# Mutations in a nanobody designed against an anti-sigma factor antagonist

The target is an anti-sigma factor antagonist from Gammaproteobacteria.

Target sequence: MTIQSQLDTSNKQLTIHVGQRFDFRVHREFRDCYTSTDGANSTYVINLENTTYMDSSALGMLLLLREHSGGETSRLILRKVKPELMKILRISNFDQLFTIENG

Starting nanobody (VHH), numbered sequentially along the chain: QVQLVESGGGLVQVGGSLRLSCVVSGSVSNIRAIGWYRQAPGKRREMVADILRNGKTIYAGSVKGRFTISRDNAKKTSYLQMNNVKPEDTGVYYCRLLGTYEYWGQGTQVTVSS

Folding the sequences together gives this model.
Amino acid sequence: MTIQSQLDTSNKQLTIHVGQRFDFRVHREFRDCYTSTDGANSTYVINLENTTYMDSSALGMLLLLREHSGGETSRLILRKVKPELMKILRISNFDQLFTIENG
Amino acid sequence: QVQLVESGGGLVQVGGSLRLSCVVSGSVSNIRAIGWYRQAPGKRREMVADILRNGKTIYAGSVKGRFTISRDNAKKTSYLQMNNVKPEDTGVYYCRLLGTYEYWGQGTQVTVSS
Repeated sequence: MTIQSQLDTSNKQLTIHVGQRFDFRVHREFRDCYTSTDGANSTYVINLENTTYMDSSALGMLLLLREHSGGETSRLILRKVKPELMKILRISNFDQLFTIENG
Repeated sequence: QVQLVESGGGLVQVGGSLRLSCVVSGSVSNIRAIGWYRQAPGKRREMVADILRNGKTIYAGSVKGRFTISRDNAKKTSYLQMNNVKPEDTGVYYCRLLGTYEYWGQGTQVTVSS
């Protein structure tokens, strides 16, 4: 449930680790990870390796981060997405909006 | 399907110049960025430069003013011009492409000698 983040200033990269549930209850914690960062000059990695549930509020939170990071020029990478969540992302066309790392 | 092939690496003297190329083969949609990363022995891979979809360039502080990233969309090629190289620039240089997926090349070795 706890959101954790790591800022690597030398690589201009912020990694956000999402807990088991990605829903409305974590929206402030999620937003607070990135709002002070220079979105246009940063890479954002969202690590979902421990995440087994996400809903429409999580999708909204990802869209807000995308806007902060430059929209069409954003460097957002979704990492270690479980198969169940991948279905949600594909149905919502988020694979067209974000980069997905399978690895 | 998609391959990134780096070339242009090798031995270069301190203060010298080297030009790296990354050719993208295959079909890639929604390209957001093409960039270069490097990894020295015993160190983690670090960002060197990115060029974004809208043409904006981003550089690591350690290379700004010395390195220039560019691209040729017709040739599906990204270039990294390395000028005034330093010993700390030694490492394996990887091309990275962000589209629907993240793609990496195999890397090309750059060694800066005195």

All structures and binding outcomes are predictions drawn from modeled interfaces, not measurements.

## Trial 1: A33E/I58Y

When A33E/I58Y is applied, predicted contact with the target weakens sharply. In the starting design, binder A33 (CDR1) packs against target R75, and binder I58 (CDR2) against target K12 and N41. The variant has no reliable pose. Glutamate could in principle pair with R75, but both replacements add bulk, and either may crowd its site. The starting design remains the incumbent.

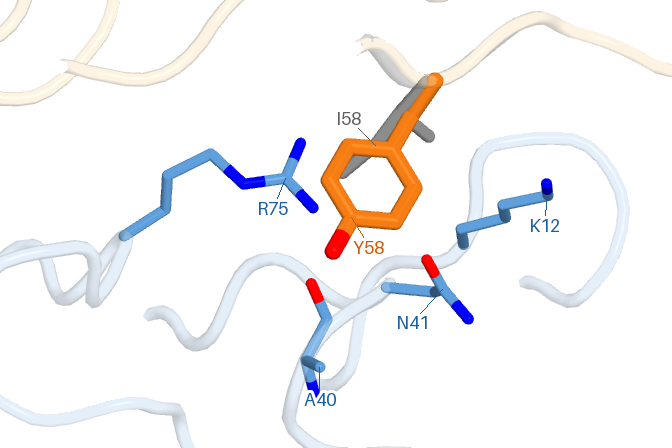
I58Y laid onto the starting pose near target K12, A40, N41 and R75, with the old side chain gray, the new one orange and target residues blue. Each close-up shows one of several predicted models, with close polar atoms joined by dashes; the text goes by what most predictions agree on, which may be fewer bonds.

## Trial 2: I31F/N54D

I31F/N54D makes predicted binding stronger. Binder position 31 (CDR1) has no stable target contact as either isoleucine or phenylalanine. In CDR2, D54 rests against target T73 as N54 did, now with a negative charge. Elsewhere, binder T100 loses its packing with target D95. These contacts do not explain the gain, and neither mutation can be credited alone. Both are carried forward in the new incumbent.

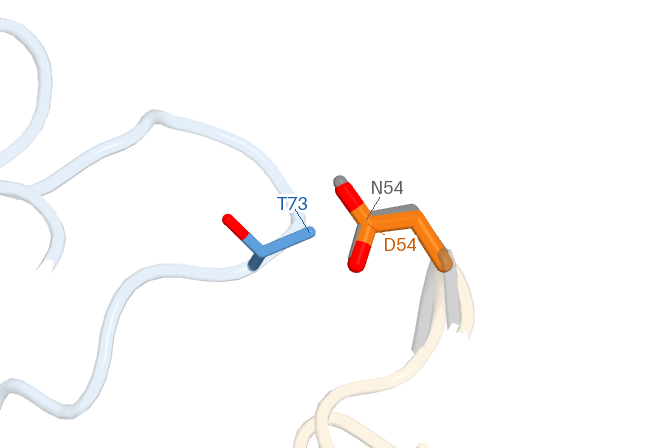
N54D beside target T73.

## Trial 3: T100N

The expectation is that T100N greatly weakens binding. Binder position 100 (CDR3) forms a backbone-to-backbone hydrogen bond with target I100 both before and after the mutation, so the contacts leave the loss unexplained. Threonine's branched side chain favors extended backbones and may support this pairing better in the present loop. T100 stays.

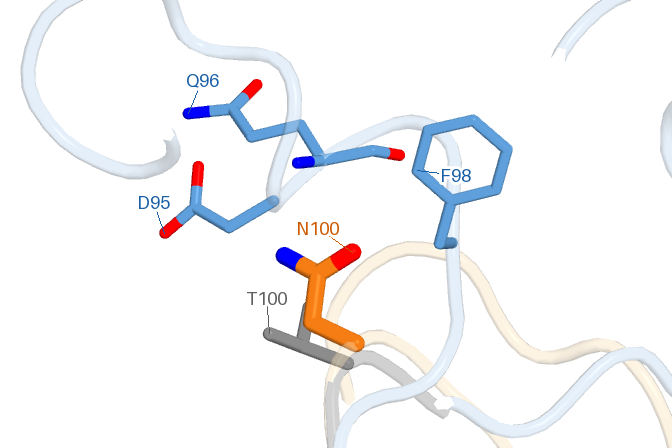
T100N with target D95, Q96 and F98.

## Trial 4: L98F

The L98F variant's modeled grip on the target is tighter than before. Binder L98 (CDR3) packs against target R75 and I77, and phenylalanine keeps these contacts while also reaching target T43. The larger, flat ring plausibly covers more of the nonpolar surface here, including the aliphatic stem of R75.

Binder R32 (CDR1) gives up packing with target L97, but gains packing with target E72 and T73 and a hydrogen bond to the backbone of target F98. Binder R96 also no longer lies close to the like charge of target R75. L98F joins the incumbent.

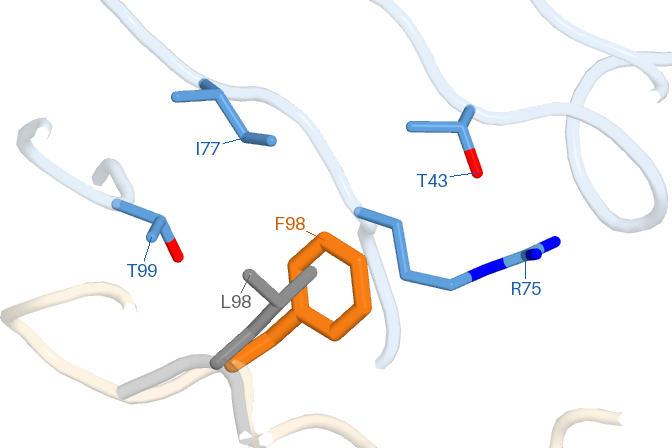
L98F with target T43, R75, I77 and T99.

## Trial 5: T100N/E102L

With T100N/E102L in the binder, the predicted binding verdict is an improvement. Both CDR3 positions keep their backbone hydrogen bonds with target I100, and binder N100 now also packs against and hydrogen-bonds to target Q96. Binder E102 had formed a salt bridge with target R79, whereas L102 packs against target I77, T99 and E101. Binder F98 gains contact with target T99, and binder R96 is no longer near the positive charge of target R79.

Nonpolar packing along the target strands may be worth more than the lost salt bridge. T100N fared poorly alone, but that trial preceded L98F, so the gain cannot be assigned to E102L alone. Both mutations enter the incumbent.

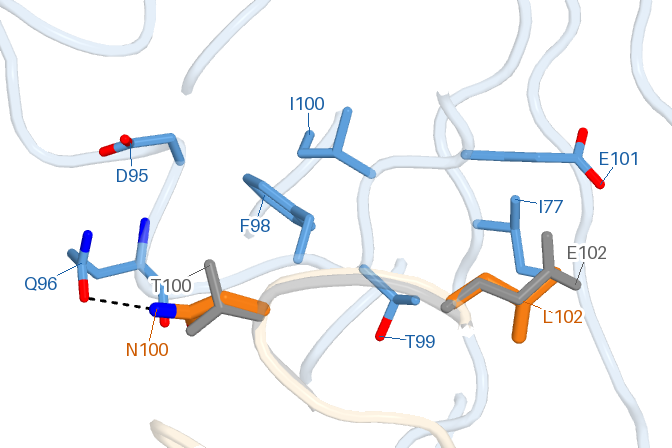
T100N/E102L with target I77, Q96, T99, I100 and E101.

## Trial 6: L102M

When L102M is applied, the model indicates that contact with the target should weaken substantially. Binder M102 retains the backbone bond with target I100 and the packing with I77 and E101, but loses target T99. The penalty is large for so modest a change, which suggests that branched leucine fits this site better than a linear, more flexible side chain. L102 is retained.

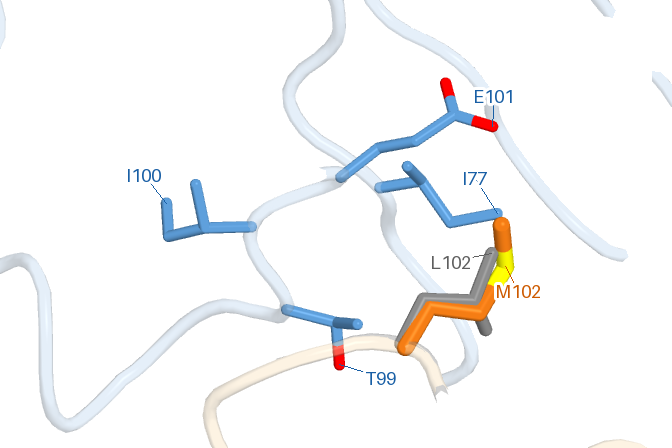
L102M with target I77, T99, I100 and E101.

## Trial 7: F98L

F98L makes computed binding weaker. The restored leucine still meets target R75, I77 and T99, but falls short of T43. Binder R32 and L52 also lose their packing with target T73, and binder D50 its packing with target R75. This reversal agrees with trial 4 and suggests that the ring helps seat CDR1 and CDR2 as well as making its own contacts. The incumbent keeps F98.

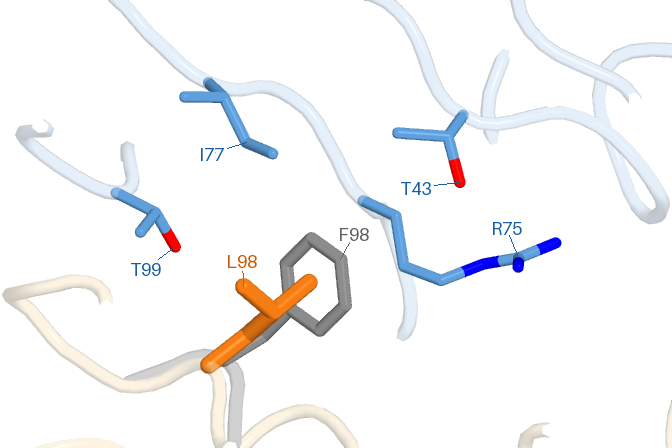
F98L with target T43, R75, I77 and T99.

## Trial 8: L102G

L102G is expected to weaken binding severely. Glycine removes the side chain that packs against target I77, T99 and E101, and no dependable pose emerges. It could still form the backbone bond with target I100, but the missing packing and added flexibility probably leave this end of CDR3 poorly anchored. The mutation is dropped.

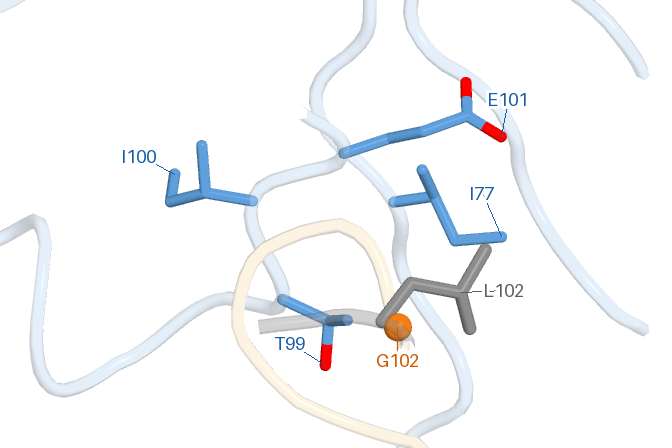
L102G laid onto the incumbent's pose near target I77, T99, I100 and E101.

## Trial 9: N100G/L102E

The N100G/L102E variant's predicted grip is far looser than before. Both positions still bond to the backbone of target I100, but binder G100 loses the contacts with target Q96, and binder E102 loses those with target I77, T99 and E101. The binder shifts, breaking the hydrogen bond from its N30 to the target Q96 backbone and the packing of its I58 against target K12. Backbone pairing alone appears insufficient, although the two mutations' shares are unknown. The incumbent stands.

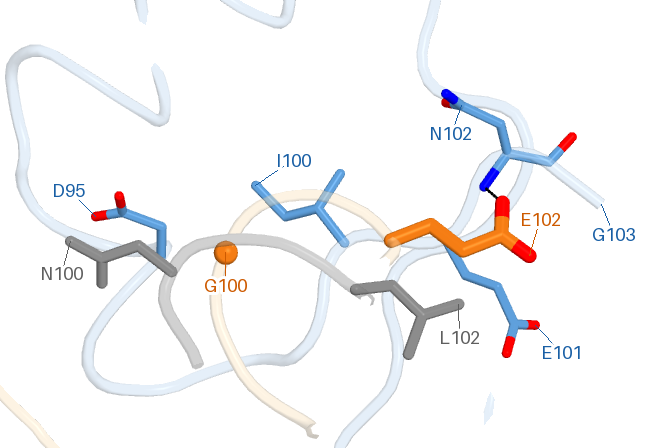
N100G/L102E near target D95, I100, E101 and N102, with the incumbent laid onto the variant's pose.

## Trial 10: F98L/N100G

For F98L/N100G, the computed binding verdict is much worse. The binder moves, and its residue 98 leaves target T43, R75, I77 and T99 for target G60, L63 and L64. Binder G100 makes no lasting contact, losing both target Q96 and the backbone bond with target I100. In CDR1, N30 loses its bond to the target Q96 backbone, while R32 loses target T73 and its bond to the target F98 backbone.

F98L alone costs less on this same incumbent, so N100G appears to add to the damage, perhaps by loosening the loop. Neither mutation is kept.

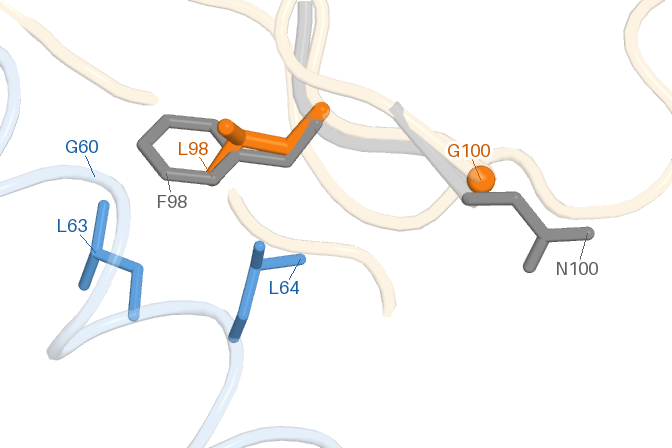
F98L/N100G near target G60, L63 and L64, with the incumbent laid onto the variant's pose.

## Trial 11: Y59D/F98G

When Y59D/F98G is applied, modeled contact with the target falls off steeply. Binder Y59 (CDR2) hydrogen-bonds to target K12 through its backbone, while binder F98 covers target T43, R75, I77 and T99. The variant cannot be placed with confidence. Losing the ring is a plausible cause, given the cost of leucine there, but Y59D may also contribute. The incumbent is unchanged.

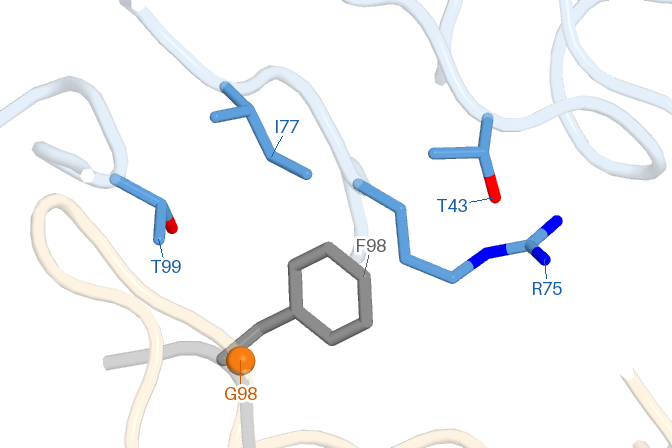
F98G laid onto the incumbent's pose near target T43, R75, I77 and T99.

## Trial 12: I58V/G99I

I58V/G99I makes predicted binding much weaker. In the incumbent, binder I58 packs against target K12, and the backbone of binder G99 (CDR3) hydrogen-bonds to target T99. The model finds no convincing pose for the variant. Valine shortens the reach toward K12, while isoleucine adds bulk and restricts the backbone at position 99, and either could be responsible. Both are discarded.

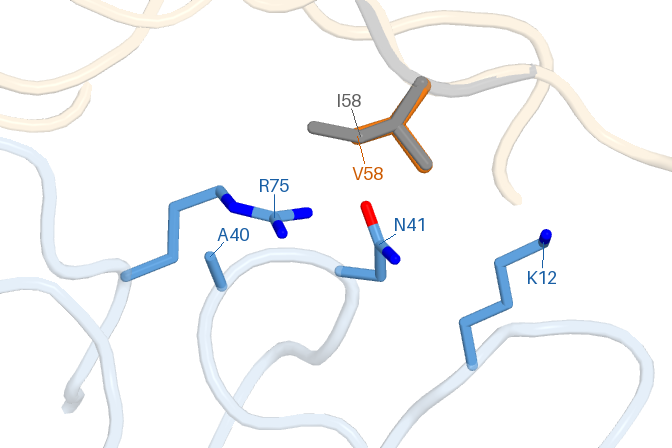
I58V laid onto the incumbent's pose near target K12, A40, N41 and R75.

## Trial 13: R53M/G99E

The prediction is that R53M/G99E weakens binding markedly. Binder R53 (CDR2) only grazes target E72 and T73 in the incumbent, while binder G99 supplies the backbone bond to target T99. The variant's pose is uncertain. A side chain at 99 may disturb that bond, though removing a positive charge near target E72 could also matter. R53 and G99 stay.

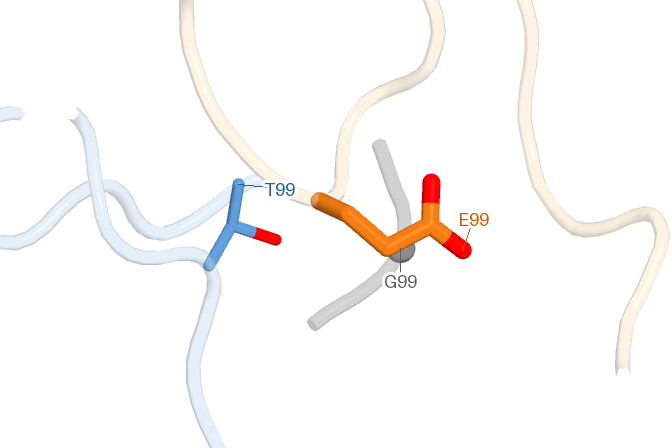
G99E laid onto the incumbent's pose near target T99.

## Trial 14: L52Y/R96G

The L52Y/R96G variant's computed hold on the target is much looser than before. Binder L52 (CDR2) packs against target T73 and R75, whereas binder R96 (CDR3) just brushes target T43. No trustworthy pose results. Tyrosine may be too large beside the target's T73 loop, or glycine may destabilize the base of CDR3. The incumbent is retained.

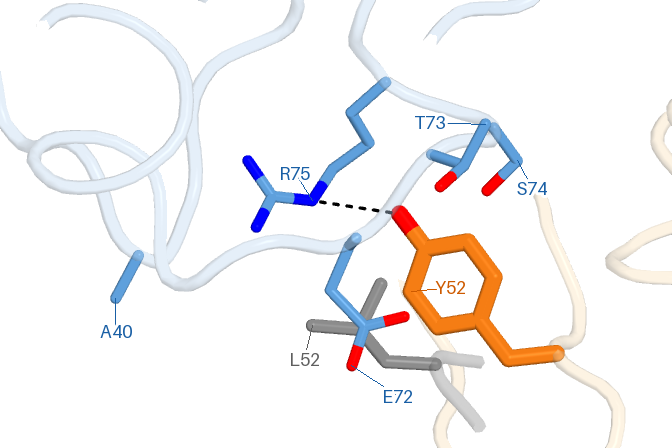
L52Y with target A40, E72, T73, S74 and R75.

## Trial 15: D54S/G99N

The predicted binding verdict for D54S/G99N is a large decline. The mutations shorten the binder side chain resting against target T73 and replace the glycine bonded to target T99, and the variant has no well-defined pose. Isoleucine, glutamate and asparagine at 99 all accompany large losses, suggesting a need for glycine's small size or backbone freedom. Each comes with a second mutation, however, so this remains an inference. Neither change is adopted.

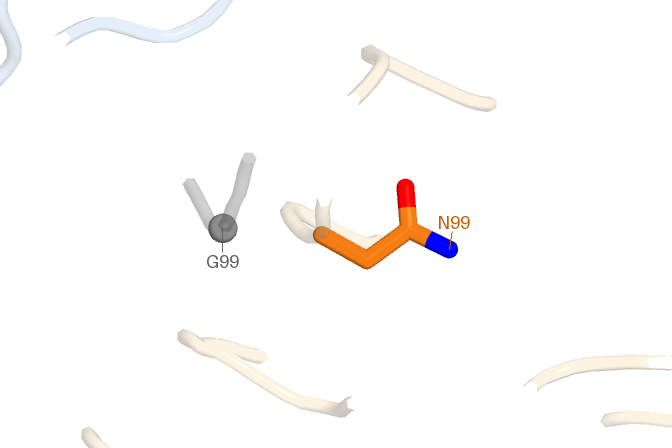
G99N, with no target residue close enough to be drawn.

## Trial 16: R32V/Y101N

When R32V/Y101N is applied, predicted contact with the target weakens greatly. Despite lying near the like charge of target R66, binder R32 packs against target T73, L97 and F98, and hydrogen-bonds to target T99 and the backbone of target Q96, L97 and F98. Binder Y101 (CDR3) packs against target I100. The variant yields no reliable pose. Valine cannot reproduce arginine's hydrogen bonds and asparagine offers less nonpolar surface than tyrosine, so both may contribute. The incumbent holds.

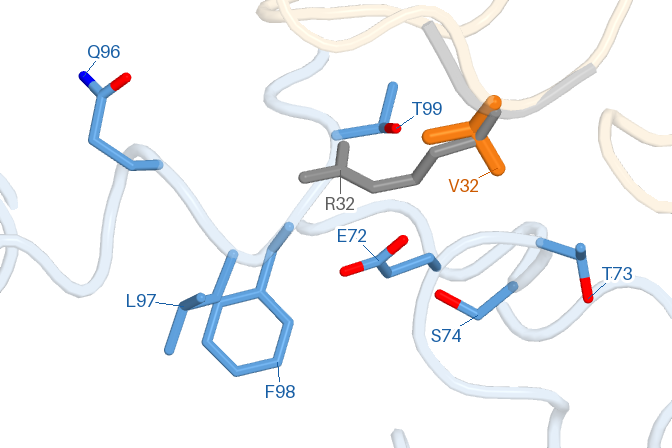
R32V laid onto the incumbent's pose near target T73, Q96, L97, F98 and T99.

## The final design

The best design overall comes from trial 5 and carries I31F/N54D/L98F/T100N/E102L. Its interface is modeled with confidence, and its predicted binding is far stronger than that of the starting design.

Final sequence: QVQLVESGGGLVQVGGSLRLSCVVSGSVSNFRAIGWYRQAPGKRREMVADILRDGKTIYAGSVKGRFTISRDNAKKTSYLQMNNVKPEDTGVYYCRLFGNYLYWGQGTQVTVSS

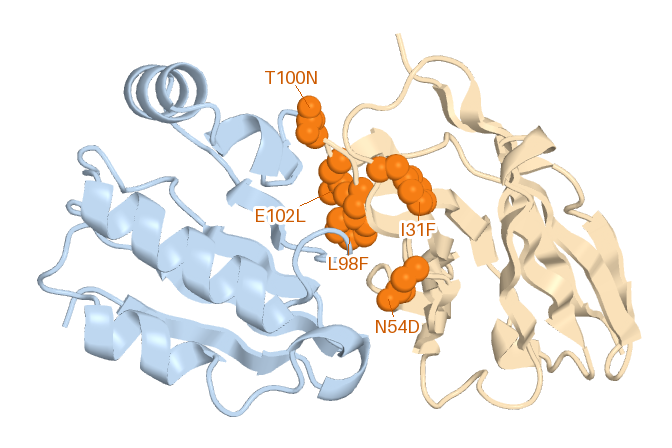
The final complex, with the target pale blue, the binder pale orange and side chains that differ from the start as orange spheres.

## What the target wants from a binder

The predictions favor a CDR3 that hydrogen-bonds through its backbone to target T99 and I100 and reinforces that pairing with well-fitted nonpolar side chains. Single mutations give the clearest evidence: phenylalanine is preferred to leucine at binder 98, over target T43, R75, I77 and T99, and leucine to methionine or glycine at binder 102. Asparagine at binder 100 reaches target Q96 alongside F98 and L102, but is unfavorable in the earlier loop. Binder G99 and Y101 appear worth keeping, on the evidence of paired mutations only.

Outside CDR3, the favored model uses binder N30 and R32 as hydrogen-bonding partners for the target backbone around Q96 to F98. Binder A33 and L52 provide compact packing against target R75, and binder I58 meets target K12. Salt bridges from binder D50 to target R75 and from framework R44 to target D8 persist from the start, though neither is tested directly.

The predictions argue against shrinking binder 98 or replacing the leucine at 102. More tentatively, they disfavor glycine at 100, any side chain at 99, added bulk at 33, 52 or 58, and the loss of arginine at 32.